# Editing a minibinder against a bacterial PIN domain-containing protein

The binder covers a mostly helical surface of a bacterial PIN domain-containing protein, where aromatic and aliphatic side chains lie among charged and polar ones. The binder is itself helical and 89 residues long. No design here has been made or tested; all structures and outcomes are computed.

Target sequence: MTSNKKVFLDINIILDFLEQSRQRHEKTVELIEYLTINNYEICISEDMLTTIYYISKQKTTVLKFLKTIISQWTIFNLGEQVLNCAILAALENDQDLEDLLQCFCAKKNGCSAIITHDKSFYDCGINIFTASEFLQRMKI

Starting binder: GESAEETIERLLRKFGFTEDEIQEVFDFLEAAEEQGAGGNPDLALDLIDKADSPKVKMLLLLLVYKFGFEEITINEMAKALIEIDRNNQ

Predicted structure:
């Protein structure tokens, strides 16, 4: 496996990182530590920024977080091709449009993995791992 | 034994941080203590923004979220780096 080090994070992984009270916070911090120390390219899509802001209770704090990561993480634009693929797939099945956008965005941009805990996450041909599964498979 | 400062230096060098980057980490810790950034997420994030190195910014961001913005001290940093080192083998 020639793995590039582009790893796409589902929105709930970001929320798990941001909120200490979430059940998966500690494991998610461990994941992001691993990705950072081992020089992975952490990837998200542009639409996620507004969703993260909308969900967050501490609006100023989350904006400062976003300011820090926007120059450190890779933020993909969606683009017409991803939008079309996601909409067509949503019309054909009962899959969440946001999951489809993330999956097709990760595929178009050559990500080697998507990290999510959603067991029904759409399969667009990218390896899907939970935080724990990724850590177990990639740590030696 | 090894002081907390010595532990931080050793582990950051092991993780590939340069001497300038290590100094940025100590500058952050000094500012955080002096200005009382523990329990103050906005101040902690402002102090992280002052670093020049992308690697330093990401490490510090990780650590403040790991601690829930509580104690931001040299001793807590050393403990966190030991844990990161253990987890990365």
């Amino acid at each position: 496996m020639t793995s590039n080090k582009k790893v796409f994070l589902d929105i709930n992984i970001i929320l798990d990182f941001l909120e200490q009270s979430r059940q998966r916070h500690e494991k998610t911090v461990e994941l992001i530590e691993y990705l950072t120390i081992n020089n992975y390219e952490i990837c998200i899509s542009e639409d996620m920024l507004t969703t993260i802001y909308y969900i967050s209770k501490q609006k100023t704090t989350v904006l400062k977080f976003l300011k820090t990561i926007i120059s450190q993480w890779t933020i993909f634009n969606l683009g017409e091709q991803v939008l079309n693929c996601a909409i067509l797939a949503a019309l054909e099945n009962d899959q969440d449009l946001e999951d489809l956008l993330q999956c097709f965005c990760a595929k178009k941009n050559g990500c080697s993995a998507i990290i999510t805990h959603d067991k029904s996450f759409y399969d667009c041909g990218i390896n899907i791992f939970t935080a724990s599964e990724f850590l177990q498979r990639m740590k030696i | 034994g090894e002081s907390a400062e010595e532990t931080i230096e050793r582990l950051l060098r092991k993780f590939g941080f340069t001497e300038d980057e290590i100094q940025e980490v100590f500058d952050f810790l000094e500012a955080a203590e002096e200005q009382g950034a523990g329990g103050n997420p906005d101040l902690a994030l402002d102090l992280i923004d002052k670093a020049d190195s992308p690697k330093v910014k990401m490490l510090l961001l990780l650590l403040v979220y790991k601690f829930g913005f509580e104690e931001i001290t040299i001793n807590e940093m050393a403990k966190a780096l030991i844990e990161i080192d253990r987890n990365n083998q």

Each round edits the running best, and only improvements are carried forward.

## Round 1: Pro54 to Val

Binder Pro54, in helix 4, grazes target Gln72. With valine there, the complex is predicted to be about equally stable, so proline stays. Valine rests against Gln72, but contacts elsewhere are both gained and lost, perhaps cancelling out.

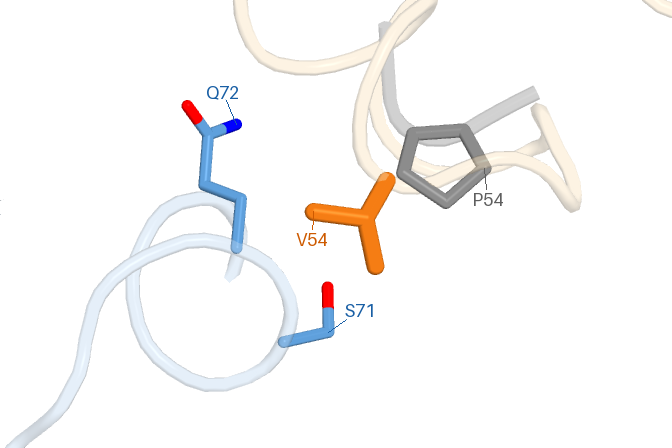
Pro54 to Val near target Ser71 and Gln72, with the old side chain gray, the new one orange and target residues blue. Throughout, dashed lines are the polar contacts of just the one model drawn; some don't hold up in repeat predictions, and the text doesn't count them.

## Round 2: Leu62 to Phe

Binder Leu62, in helix 4, nestles against target Phe17, Ile32, Glu33 and Thr36. The prediction for phenylalanine is a probable impairment. The ring keeps the other partners but loses Ile32, suggesting that it is too bulky to settle here.

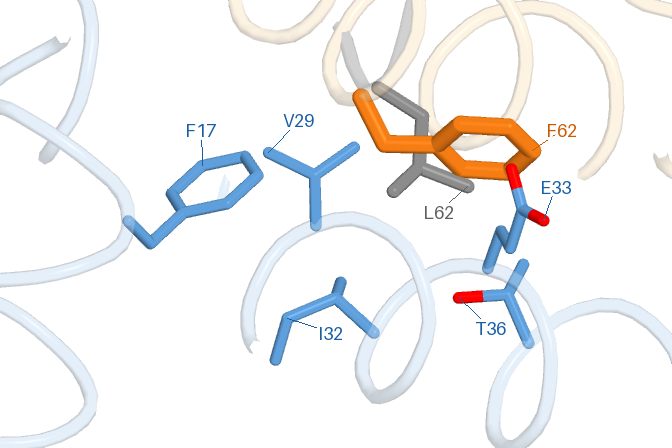
Leu62 to Phe among target Phe17, Ile32, Glu33 and Thr36.

## Round 3: Leu61 to Tyr

Binder Leu61, in helix 4, touches target Phe65 and Thr68. Predicted affinity with tyrosine stands far below that of the running best. The ring trades Thr68 for target Phe17, and binder Tyr65 loses its backbone hydrogen bond to target His25. The larger side chain may unseat its neighbours.

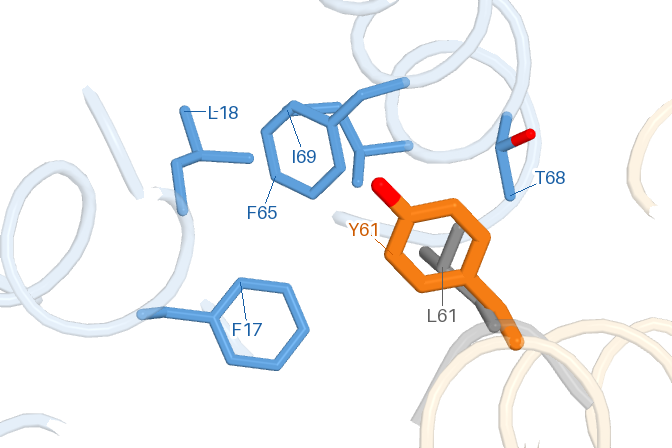
Leu61 to Tyr among target Phe17, Phe65 and Thr68.

## Round 4: Lys57 to Glu and Asn87 to Asp

Binder Lys57, in helix 4, brushes target Thr68 and Gln72; binder Asn87, in helix 5, makes a backbone hydrogen bond to target Lys139. The pair appears detrimental to modelled binding. Glu57 hydrogen-bonds to Gln72, while Asp87 keeps its bond but lies near target Glu33. Repulsion there is plausible, though neither edit is isolated.

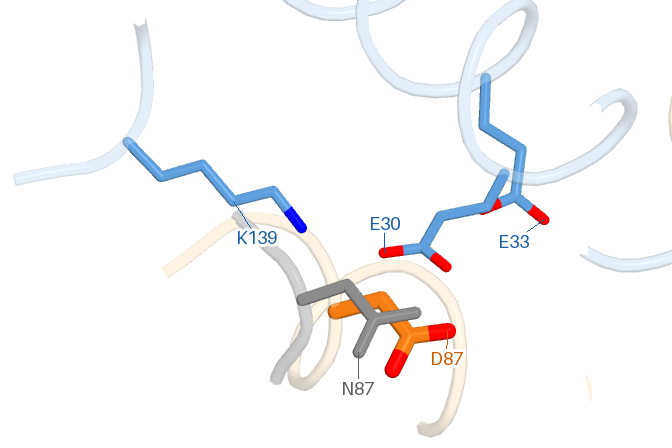
Asn87 to Asp near target Glu30, Glu33 and Lys139.

## Round 5: Asp42 to Asn and Tyr65 to His

Binder Asp42, in helix 3, hydrogen-bonds to target Thr61 and touches Lys64. Binder Tyr65, in helix 4, lies against target Phe17, Leu18 and Phe65, besides bonding to His25. Following these edits, the complex is predicted to be far less stable. The contacts persist and do not explain this, although the smaller, more polar histidine may cover that hydrophobic patch poorly.

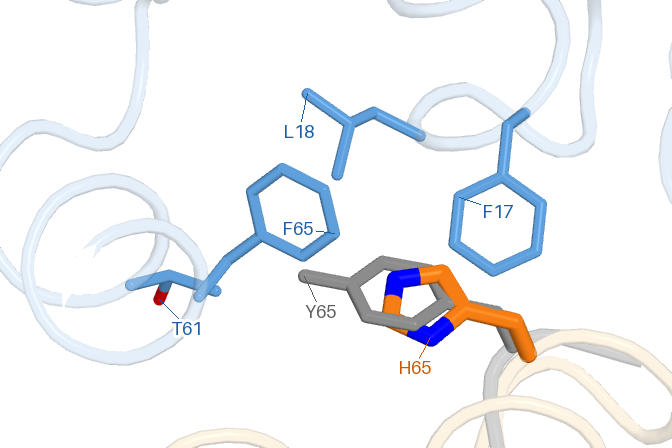
Tyr65 to His beside target Phe17, Leu18 and Phe65.

## Round 6: Leu62 to Thr and Glu71 to Asn

Binder Leu62 meets target Phe17, Ile32, Glu33 and Thr36, while Glu71, in a binder loop, has no lasting target contact. The computed verdict is a probable improvement, and both edits are carried forward. Thr62 retains Ile32 and Glu33, Asn71 remains unengaged, and target Ile37 gains binder Phe17 while losing binder Ile84. A smaller residue at 62 may seat the helix better, but credit belongs to the pair.

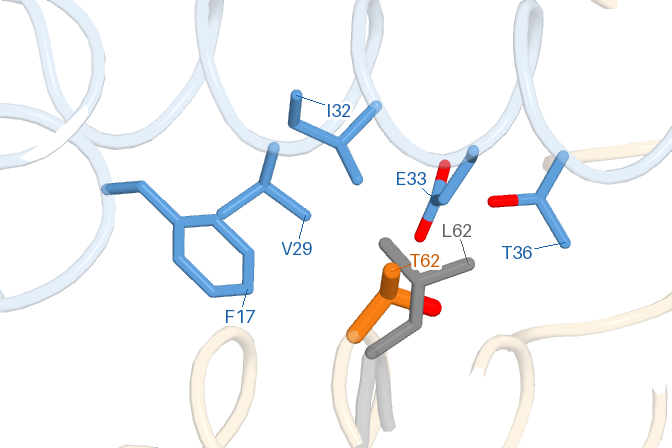
Leu62 to Thr among target Phe17, Ile32, Glu33 and Thr36.

## Round 7: Phe67 to Tyr and Ile84 to Lys

Binder Phe67, in helix 4, skims target Gln20; binder Ile84, in helix 5, leans on target Glu33. Expected affinity after these edits falls far below that of the running best. Tyr67 holds no steady contact. Lys84 forms a salt bridge with Glu33 and reaches target Ile37, which loses binder Phe15 and Phe17. That lost packing may outweigh the bridge.

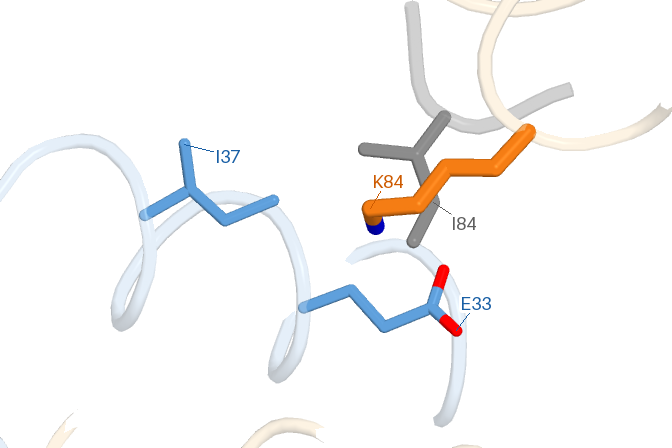
Ile84 to Lys beside target Glu33 and Ile37.

## Round 8: Leu61 to Phe

In the running best, binder Leu61 rests on target Phe65. Phenylalanine appears strongly detrimental to predicted binding. It adds contacts with target Phe17, Thr68 and Ile69, but, as with tyrosine, the extra bulk may crowd the site. More contacts need not mean a better fit.

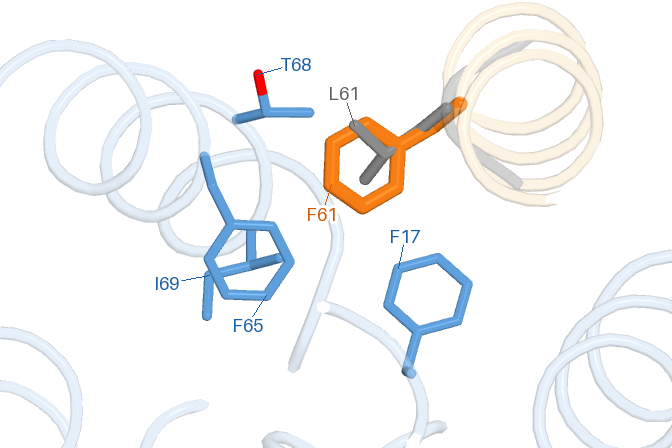
Leu61 to Phe among target Phe17, Phe65, Thr68 and Ile69.

## Round 9: Pro41 to Tyr and Leu61 to Phe

Binder Pro41, in helix 3, just reaches target Thr61, and binder Leu61 touches target Phe65. Following both edits, the modelled complex is far less stable. Tyr41 settles against Thr61, which loses binder Leu45, and Phe61 repeats its round 8 contacts. Given that round, Phe61 could account for the loss alone.

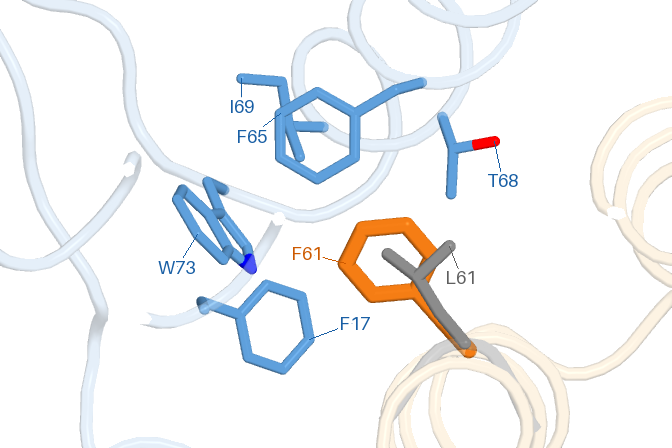
Leu61 to Phe with target Phe17, Phe65, Thr68, Ile69 and Trp73.

## Round 10: Leu59 to Gln

Binder Leu59, in helix 4, lightly touches target Thr36 and Ile37. Glutamine is computed to be a probable impairment. It only grazes Ile37, which loses binder Phe17. Leucine may support the nearby hydrophobic packing in a way a polar amide cannot.

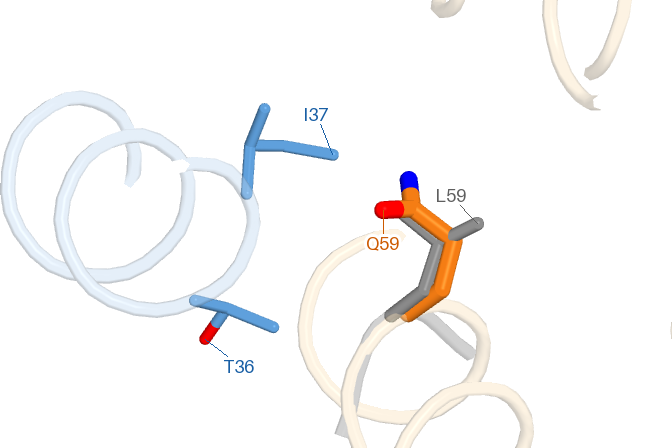
Leu59 to Gln near target Thr36 and Ile37.

## Round 11: Asp42 to Asn

Binder Asp42 hydrogen-bonds to target Thr61 and lies against Lys64. Predicted affinity with asparagine stands above that of the running best, and the edit is kept. The neutral amide makes the same contacts, leaving the gain unexplained. This points to His65 as the likely problem in round 5, although the background differs.

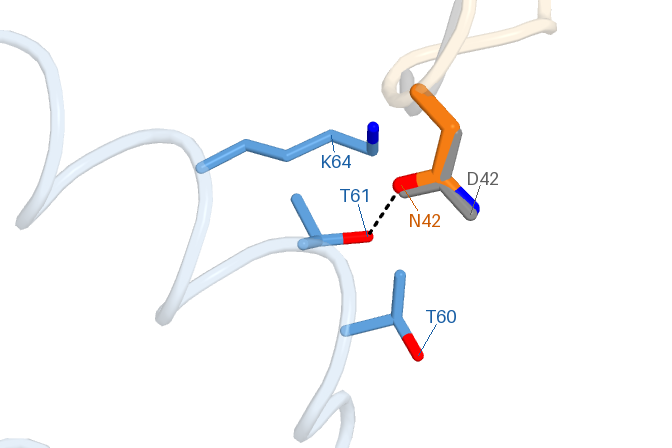
Asp42 to Asn near target Thr60, Thr61 and Lys64.

## Round 12: Leu63 to Glu

Binder Leu63, in helix 4, makes glancing contact with target Glu33. Glutamate appears beneficial to modelled binding and is carried forward. It presses against Glu33 despite their like charges, and binder Lys66 gains a backbone hydrogen bond to target Gln20. These gains may outweigh the repulsion.

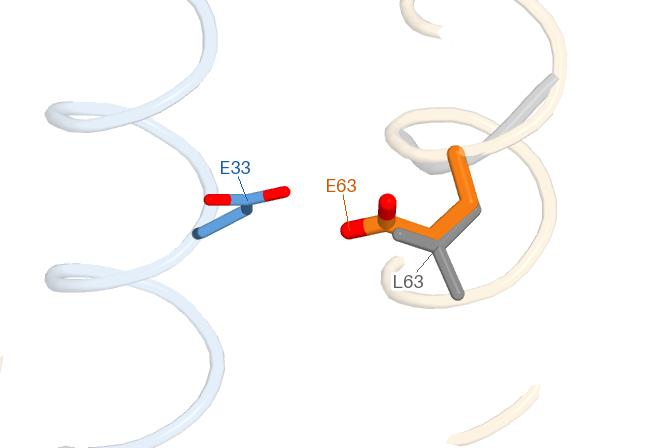
Leu63 to Glu beside target Glu33.

## Round 13: Leu45 to Glu

Binder Leu45, in helix 3, sits against target Thr61 and Lys64. Following the edit, the complex is predicted to be far less stable. Glu45 loses Thr61 and touches Lys64 without forming a salt bridge. Partly burying an unpaired charge is a likely cost.

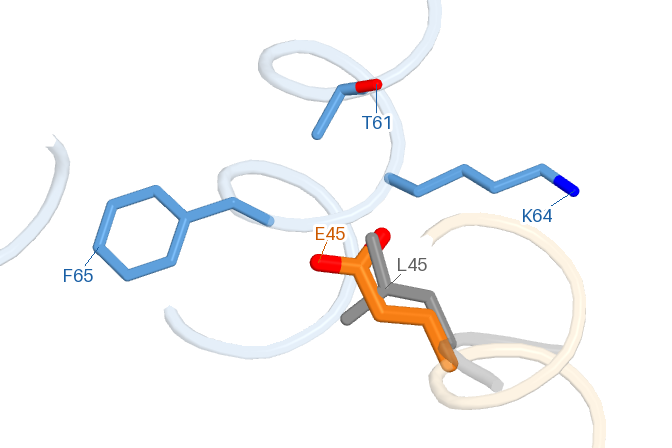
Leu45 to Glu among target Thr61, Lys64 and Phe65.

## Round 14: Lys55 to Phe and Lys57 to Gln

Binder Lys55, in helix 4, lies along target Thr36 and Ile37, hydrogen-bonding to the Ile37 backbone and to Asn39. Binder Lys57 touches target Gln72. The prediction for the pair is a probable impairment, and a large one. Gln57 hydrogen-bonds to Gln72, while Phe55 keeps the packing without the hydrogen bonds, and binder Phe15 and Phe17 leave Ile37. The losses around Ile37 may be responsible, though neither edit is isolated.

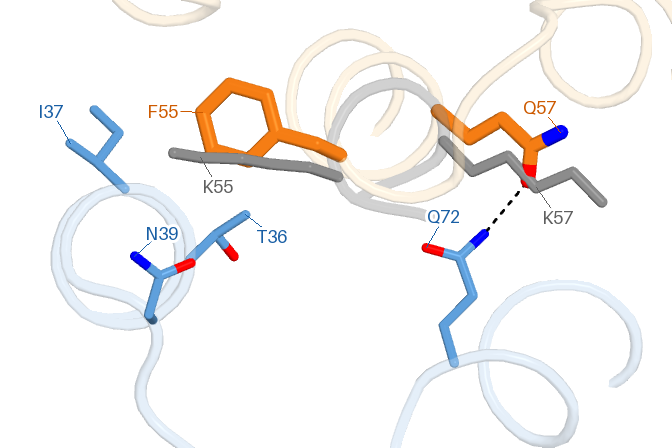
Lys55 to Phe and Lys57 to Gln with target Thr36, Ile37, Asn39 and Gln72.

## Round 15: Glu83 to Asp

Binder Glu83, in helix 5, has no persistent target contact. Computed affinity with aspartate stands about level with that of the running best, so glutamate stays. The shorter acid also finds no partner, which probably explains the indifference.

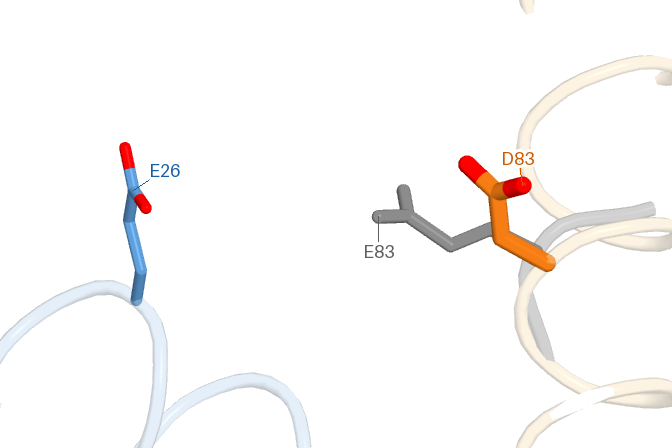
Glu83 to Asp with target Glu26.

## Round 16: Glu63 to Val and Tyr65 to Arg

Binder Glu63 touches target Glu33, and binder Tyr65 covers target Phe17, Leu18 and Phe65. Together the edits appear strongly detrimental to predicted binding. Val63 has no steady partner. Arg65 hydrogen-bonds to the backbone of target Phe17 and Leu18 but gives up packing against Leu18 and Phe65. Lost hydrophobic cover and the removal of Glu63 may both contribute.

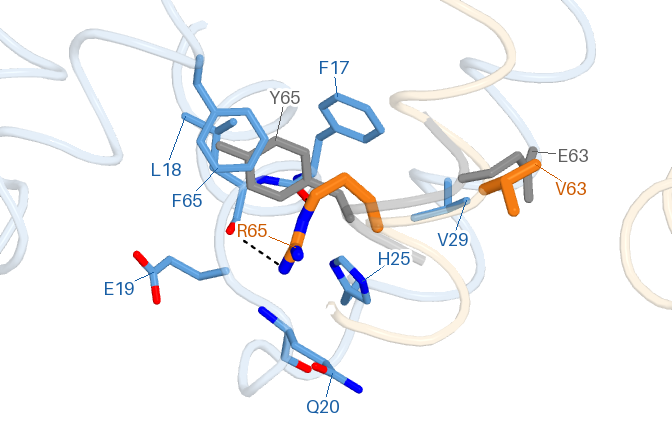
Tyr65 to Arg and Glu63 to Val with target Phe17, Leu18, His25 and Phe65.

## The resulting design

The best design comes from round 12 and carries Asp42 to Asn, Leu62 to Thr, Leu63 to Glu and Glu71 to Asn. It is predicted to bind far better than the start, with a confidently modelled interface.

Final binder: GESAEETIERLLRKFGFTEDEIQEVFDFLEAAEEQGAGGNPNLALDLIDKADSPKVKMLLLTEVYKFGFENITINEMAKALIEIDRNNQ

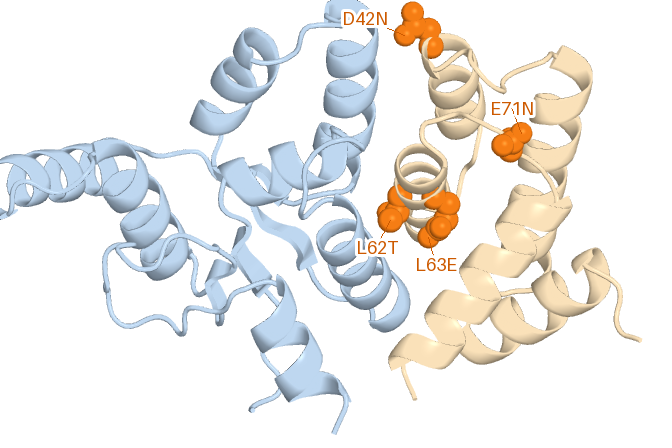
The final complex, with the target pale blue, the binder pale orange and side chains that differ from the start as orange spheres.

## What this target wants from a binder

The predictions favor an interface built around binder helix 4. Tyr65 covers the target's Phe17, Leu18 and Phe65 patch, with leucine at binder position 61 and a compact residue at 62, though threonine's gain there is shared with Asn71. Binder Glu63 and Lys66 meet target Glu33, the latter through a salt bridge. Around target Ile37, the models favor hydrogen bonds from binder Lys55 and hydrophobic support from binder Phe15, Phe17 and Leu59.

On binder helix 3, they favor a neutral amide at 42 and leucine at 45, while the unedited Asp46 and Asp49 pair with target Lys64 and Lys67.

The predictions argue against aromatic rings at binder positions 61 and 62, an acid at 45 and a polar amide at 59. Less certainly, because the edits come in pairs, they also discourage histidine or arginine at 65, phenylalanine at 55, lysine at 84 and aspartate at 87.